The target is a TonB family protein from Nitrospirota, or possibly a single domain of it, and the binder is a nanobody of 113 residues. All structures here are models, and every statement about binding is a prediction drawn from them rather than a measurement.

Target sequence: MEDDDVDMLPEVHVHGLRLHAGQQRRPIPLRMPLPTIPPSLRGEPLDAWMRVRFLVKATGEATMVVLEPTDHRELTLAAVDVLERWTFLPQMDGDTPVDGELTVKIHFRTP

Starting nanobody: DVQLQASGGGSVQAGGSLRLSCVASQNISSFEQMGWYRQVPGSQRERVALIANDLPLYAGSVEGRFTISRDNAKNSIYLQMNNLKPEDSAVYYCRAIRNEVYWGQGTQVTVSS

Computed backbone of the complex, before any changes:
């Protein structure tokens, strides 16, 4: 069985996206470009993480909130530039779109 | 509900400075994020600066020239804008987030060459 880091971008892994089968109880990401690690941080091993919340309106409009930044300001900024471009399907209550939120943890790791 | 009052805009020549203030009607420690955005007619609002868990983050175009700060005792955030350029001309908005997004009224900044 393959590790998620090996299957995608091994340096960046997003936790909290798991969708339960047959249900839309949370907003669902449609486009989720992943951040890249800035060149200034590639000369040393990196093991950093951040926590981000998306407030997703019933219309699908999303606002990104940094709950916990990384220890590296440049990395956090690079991530914010990308994460604010994520798009979503809204949370549903039955067949009615409603406001909802999704919190993810993003892990940045290099050897 | 939550009211944000932005002020400090005005006209200045290129190279000049301005300081924007945003006063909240509620304790700003309750907000998860606050920041400054700007908008030029015909464009979407763009992020200028924000404070995320005490970490200031700046758009690349303003890095080194602008400083965001927070004063919890005065329920305020500030944007010190130095070495202003004509491309910084815009309406500036403060934004706060808790369970919802709250916007202040804009304050106009005009930088002439």
């Amino acid at each position: 069985m393959e590790d998620d880091d090996v299957d995608m971008l091994p340096e960046v892994h997003v936790h909290g996206l798991r969708l339960h089968a047959g249900q839309q109880r949370r907003p669902i990401p449609l486009r989720m470009p992943l951040p890249t690690i800035p060149p200034s941080l590639r000369g040393e091993p990196l093991d950093a993480w951040m926590r981000v919340r998306f407030l997703v309106k019933a219309t699908g409009e999303a606002t990104m909130v940094v709950l916990e930044p990384t220890d590296h300001r440049e990395l956090t900024l690079a991530a914010v530039d990308v994460l604010e471009r994520w798009t979503f399907l809204p949370q549903m209550d039955g067949d009615t779109p409603v406001d909802g939120e999704l919190t993810v943890k993003i892990h940045f790791r290099t050897p | 509900d939550v009211q944000l009052q932005a002020s400090g805009g005005g006209s200045v020549q290129a190279g000049g400075s301005l300081r924007l203030s945003c006063v909240a009607s509620q304790n700003i420690s309750s907000f998860e994020q606050m920041g400054w955005y700007r908008q030029v007619p015909g464009s979407q609002r763009e992020r200028v600066a924000l404070i995320a868990n005490d970490l200031p983050l700046y758009a690349g175009s303003v890095e080194g020239r602008f400083t965001i700060s927070r004063d919890n005792a005065k329920n305020s955030i500030y944007l010190q804008m130095n070495n202003l350029k004509p491309e910084d001309s815009a309406v500036y908005y403060c934004r706060a987030i808790r369970n919802e997004v709250y916007w202040g009224q804009g304050t106009q900044v005009t930088v002439s060459s």

Residues are numbered sequentially along each chain, not by an antibody scheme. The starting design sits across strands and a helix of the target. In CDR1, E32 forms a salt bridge with target R53, while Q33 lies against target V65 and hydrogen-bonds to the backbone of V66. From CDR3, I97 rests on target V65 and V101 on target T63.

In CDR2, A52 meets target V66, N53 meets the target's loop residue P69, L55 spans target P69 and R73, and L57 leans on target T76. Framework residue R47 lies over target V80 and forms salt bridges with D81 and E84 on the helix. Each mutant is built on the best design so far, called the baseline, and compared with it.

What does R95->Q do in the nanobody's CDR3?

It is expected to enhance affinity, and it becomes the baseline. The arginine only grazes target T63 and M64, and the glutamine grazes T63 alone. Nearby, however, binder Q33 gains a hydrogen bond to the backbone of target M64. The shorter, neutral side chain may leave Q33 room to reach the strand, so the benefit looks indirect.

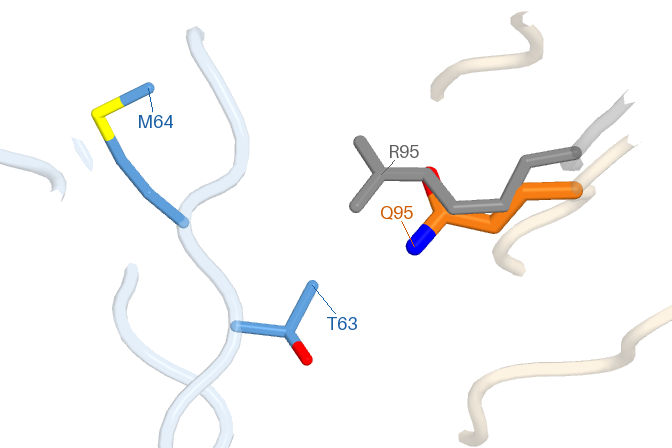
R95->Q beside target T63 and M64, with the old side chain in gray, the new one in orange and target residues in blue. These views use one predicted model apiece and draw its polar contacts as dashes; the text counts only contacts that most of the models share.

How does A52->F fare in CDR2?

This mutant is expected to reduce affinity sharply. Alanine sets its methyl group against target V66, whereas with phenylalanine the model finds no reliable placement for the nanobody. There are no new contacts to interpret, but a rigid ring is plausibly too large for the space.

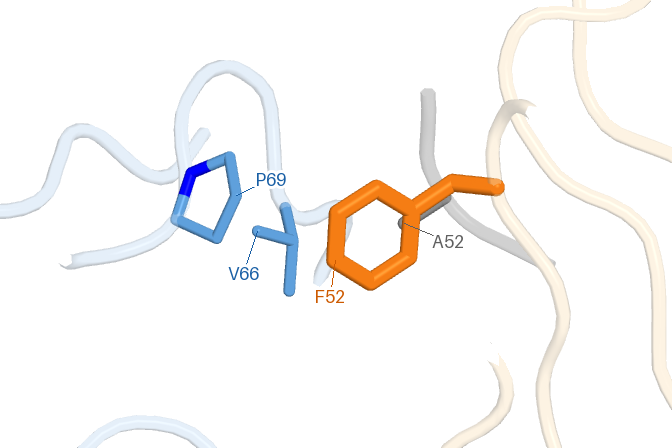
A52->F with target V66 and P69.

What about A52->V at the same position?

Affinity is expected to stay about the same, so the baseline keeps alanine. Valine rests on target V66 just as alanine does. The site seems to accept a compact, branched side chain without rewarding the extra carbon.

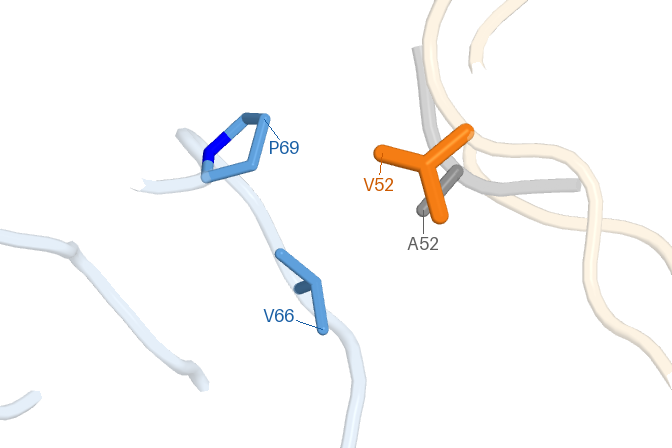
A52->V alongside target V66 and P69.

What happens with V101->S in CDR3?

The substitution is expected to reduce affinity by a wide margin and is dropped. Valine fits against target T63, while serine only brushes T63 and the target's L55. Being smaller and polar, serine probably leaves uncovered a patch of strand that valine's methyl groups shield from water.

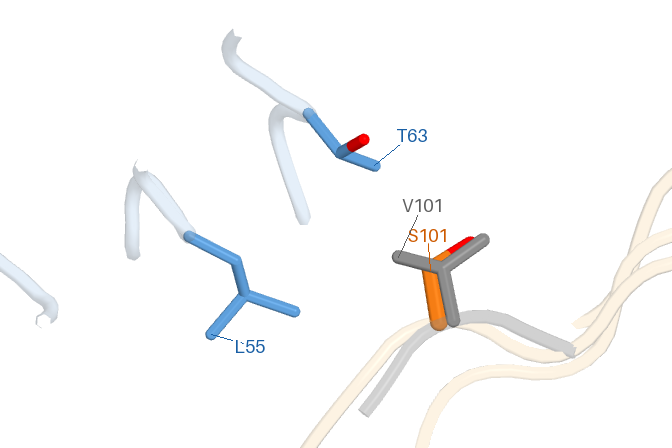
V101->S near target L55 and T63.

How does the nanobody respond to A52->M?

Methionine is expected to reduce affinity greatly, and alanine stays. Both side chains contact target V66, so the contacts alone do not explain the loss. Taken with the phenylalanine and valine results, it suggests a size limit that even a flexible hydrophobic chain exceeds.

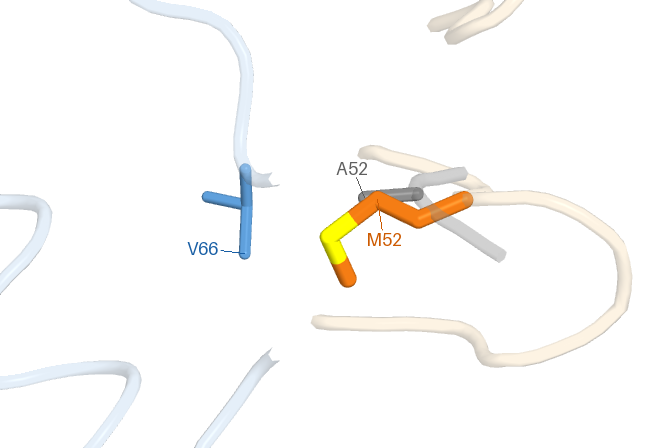
A52->M next to target V66.

And what does A52->R do?

It is expected to reduce affinity, though less severely than methionine or phenylalanine, and is set aside. Arginine gives up alanine's contact with target V66, lying instead against V65 and L67 and hydrogen-bonding to the L67 backbone. Binder L57 now touches target V66. The long side chain appears to escape the cramped site, with its new contacts only partly repaying the cost.

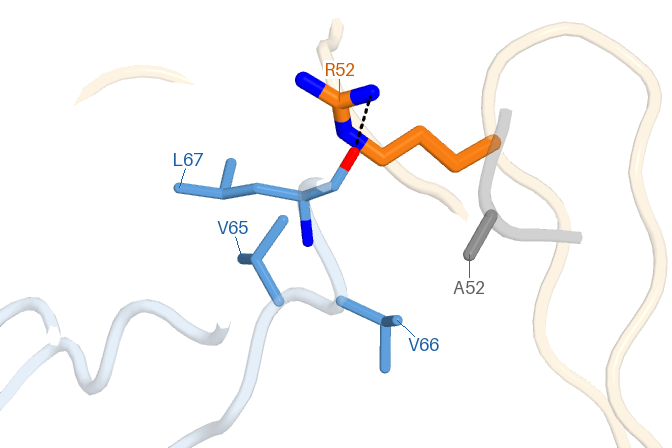
A52->R with target V65, V66 and L67.

What follows from N99->R in CDR3?

Expected affinity is essentially unchanged, and the baseline stands. Asparagine and arginine both make only glancing contact with the target's L55. The added positive charge finds no partner at this edge of the interface.

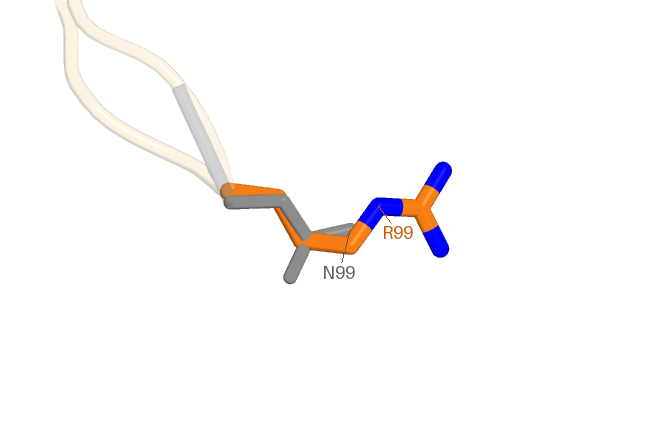
Close-up of N99->R on the nanobody.

Where does V101->T leave the design?

Threonine is expected to reduce affinity, less steeply than serine, so valine remains. It replaces valine's packing on target T63 with a hydrogen bond to that residue. Since threonine has nearly valine's shape, with a hydroxyl in place of one methyl, the bond apparently does not repay the lost nonpolar contact. The order of valine, threonine and serine fits a preference for hydrophobic cover.

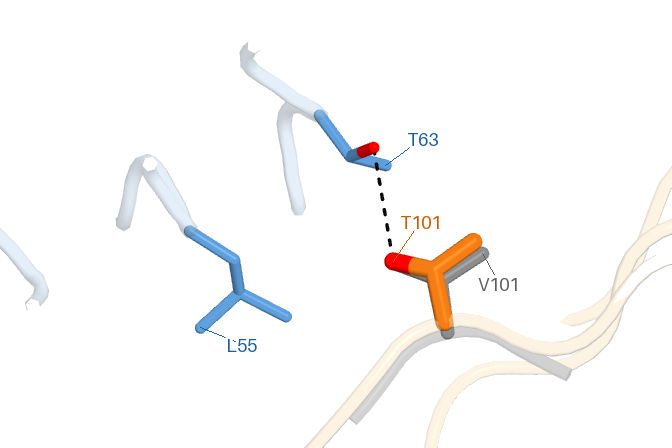
V101->T beside target L55 and T63.

What is the effect of Y58->A in CDR2?

This substitution is expected to enhance affinity and joins R95->Q in the baseline. Tyrosine and alanine each just skim target L77, so the contacts do not account for the gain. Removing the ring might let CDR2 settle more comfortably against the helix, but that is conjecture.

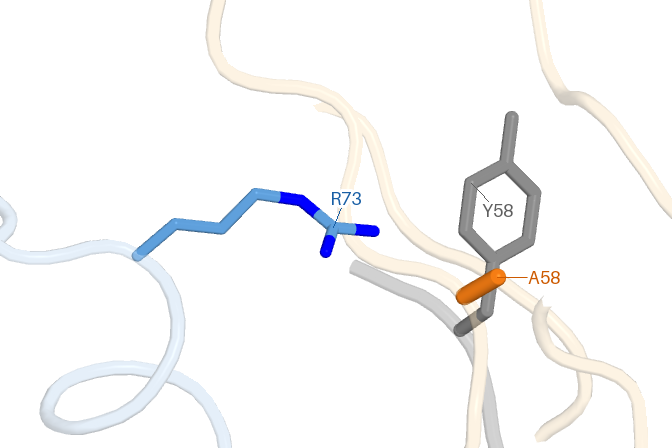
Y58->A with target R73.

How does A52->V behave now that the baseline carries A58?

Once again, little change in affinity is expected, and alanine is retained. Valine keeps the contact with target V66, and binder L57 picks up one with target L77. That addition brings no clear benefit, and the result agrees with the earlier valine mutant.

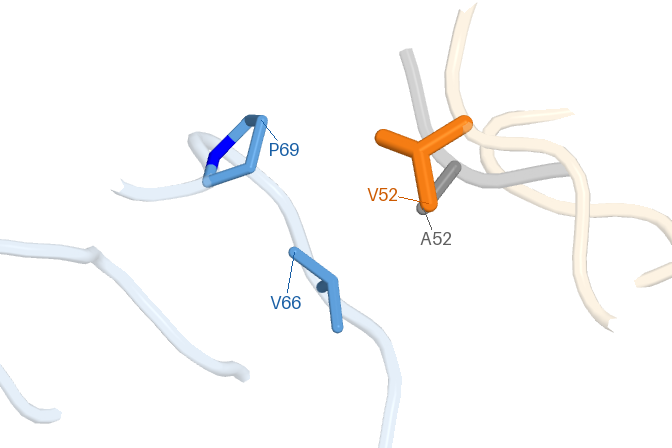
A52->V on the updated baseline, with target V66 and P69.

What comes of A52->W?

Tryptophan is expected to reduce affinity drastically and is not kept. Where alanine sits neatly on target V66, the mutant yields no trustworthy binding arrangement, as with phenylalanine. Every side chain larger than valine tried here does worse in the predictions, which points to limited room.

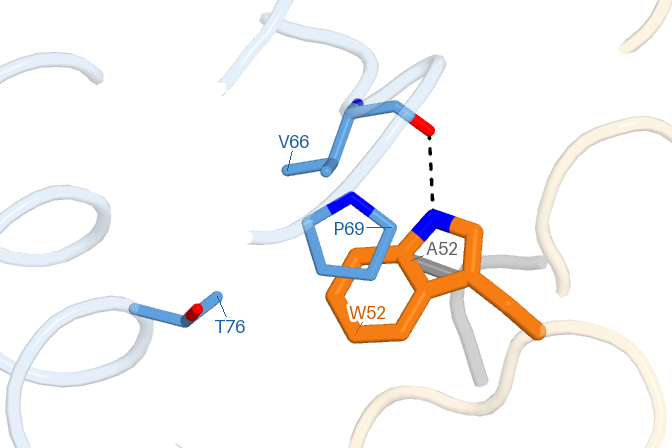
A52->W among target V66, P69 and T76.

What does N99->Y change?

It is expected to leave affinity roughly where it is, so asparagine stays. Like asparagine, tyrosine scarcely reaches the target's L55. An aromatic ring offers plenty of surface to bury, but this position seems too far out to use it.

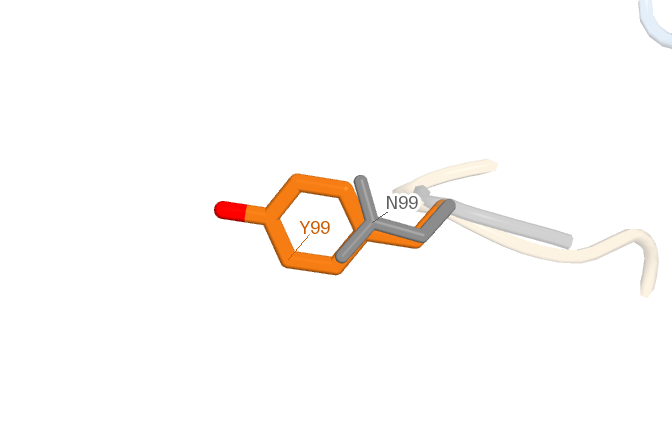
Close-up of N99->Y on the nanobody.

How does N99->T compare with the baseline?

The two are expected to have similar affinity, and the substitution is not adopted. Threonine keeps the same faint contact with the target's L55, while elsewhere binder L57 gains contact with target L77. With charged, aromatic and small polar replacements all neutral, position 99 appears to contribute little.

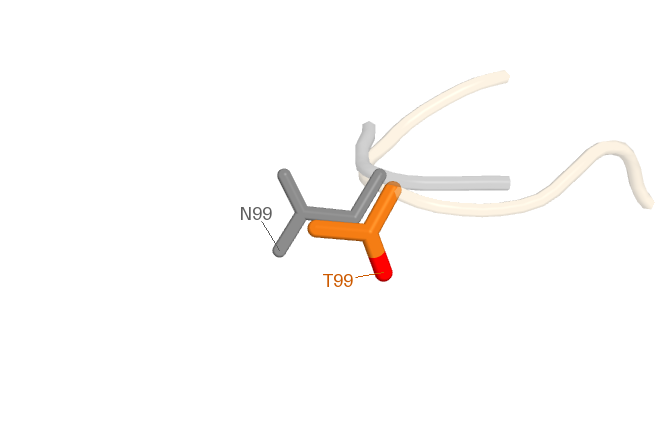
Close-up of N99->T on the nanobody.

What about R98->L, one position earlier in CDR3?

No appreciable shift in affinity is expected, and the baseline holds. The binder's arginine lies at the fringe of target R53, and leucine has no persistent contact with the target. Separating like charges might help in principle, but these two are probably too loosely associated for it to matter.

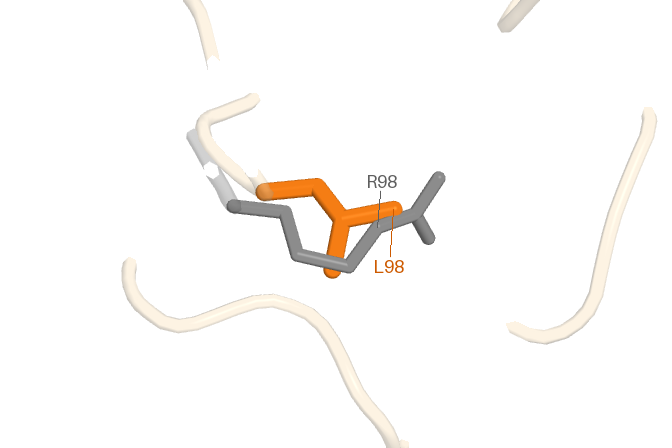
Close-up of R98->L on the nanobody.

How does L57->F play out in CDR2?

The mutant is expected to reduce affinity substantially, so leucine is kept. Leucine rests on target T76, and phenylalanine extends to P69 and R73 as well. Touching more residues need not mean a better fit. The contacts do not show the cause, though the broad ring may prop CDR2 away from its preferred seat on the helix.

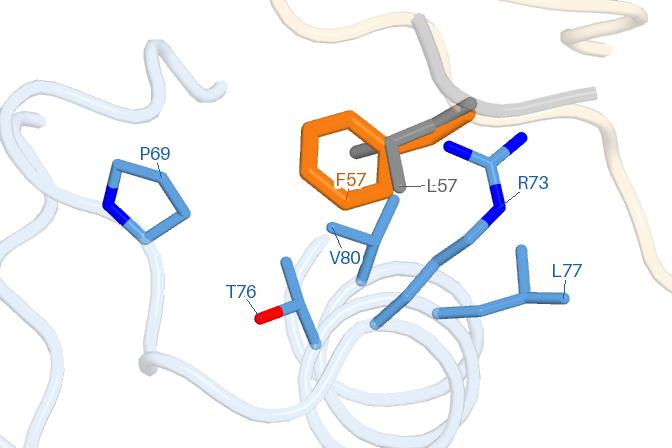
L57->F with target P69, R73, T76, L77 and V80.

What happens with I97->V in CDR3?

Affinity is expected to hold about steady, and isoleucine remains. Both residues lie against target V65. Valine is one carbon shorter but still branched and nonpolar, which seems sufficient for this contact on the strand.

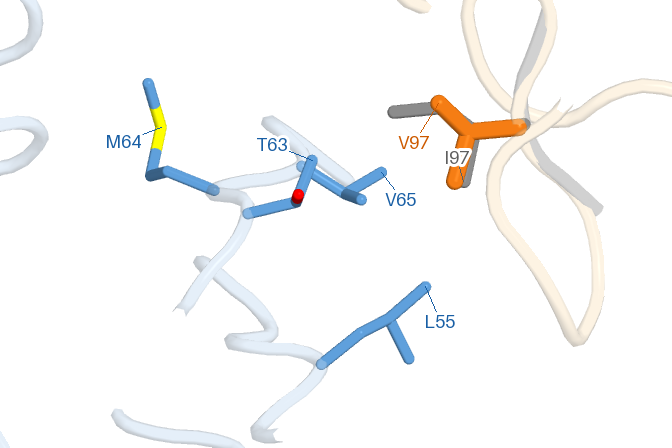
I97->V near target L55, T63, M64 and V65.

What does L55->F do in the nanobody's CDR2?

It is expected to enhance affinity and is carried into the baseline. Leucine at this stage rests on target P69, while phenylalanine covers both P69 and T76. Binder L57 also gains contacts with target L77 and V80. Aromatic rings pair well with proline, and this one plausibly fills the space between loop and helix while helping L57 settle. The same exchange at position 57 has the opposite predicted effect, so the ring's location matters.

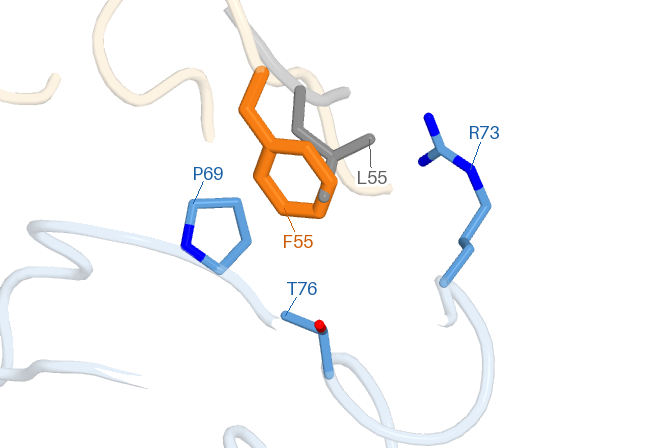
The binder's L55->F beside target P69, R73 and T76.

How does A59->T fare in CDR2?

It is expected to reduce affinity markedly, and alanine stays. Both side chains have only marginal contact with target L77, but in the mutant binder R47 loses its packing on target V80 and its salt bridge with D81. The bulkier, branched threonine may disturb R47 or shift the nanobody along the helix.

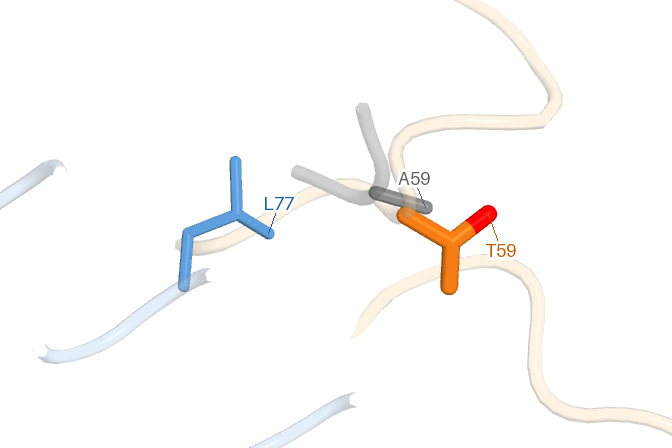
A59->T next to target L77.

The best design overall carries R95->Q + Y58->A + L55->F. It is expected to enhance affinity greatly over the starting nanobody, and its interface is modelled with confidence.

Final nanobody: DVQLQASGGGSVQAGGSLRLSCVASQNISSFEQMGWYRQVPGSQRERVALIANDFPLAAGSVEGRFTISRDNAKNSIYLQMNNLKPEDSAVYYCQAIRNEVYWGQGTQVTVSS

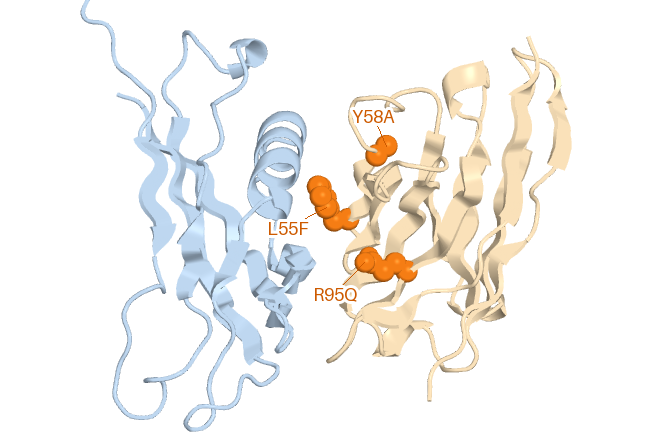
The final complex, with the target in pale blue, the binder in pale orange and the side chains that differ from the start as orange spheres.

Along the target's strands, the predictions favor compact nonpolar side chains on the binder: alanine or valine at 52 against V66, isoleucine or valine at 97 against V65, and valine at 101 against T63. Binder Q33 adds hydrogen bonds to the backbone of target M64 and V66, the former appearing when glutamine replaces arginine at 95.

Over the loop and helix, they favor binder F55 on target P69 and T76, binder L57 on target T76, L77 and V80, and alanines at 58 and 59. The backbone of binder P56 also hydrogen-bonds to target R73. Salt bridges flank the site, from binder E32 to target R53 and from binder R47 to target D81 and E84, although neither binder residue is itself varied here.

The substitutions tried at binder positions 98 and 99 make little predicted difference. What the predictions advise against is a long or aromatic side chain at 52, a small polar one at 101, phenylalanine at 57, and a change such as threonine at 59 that loosens R47's hold on the helix.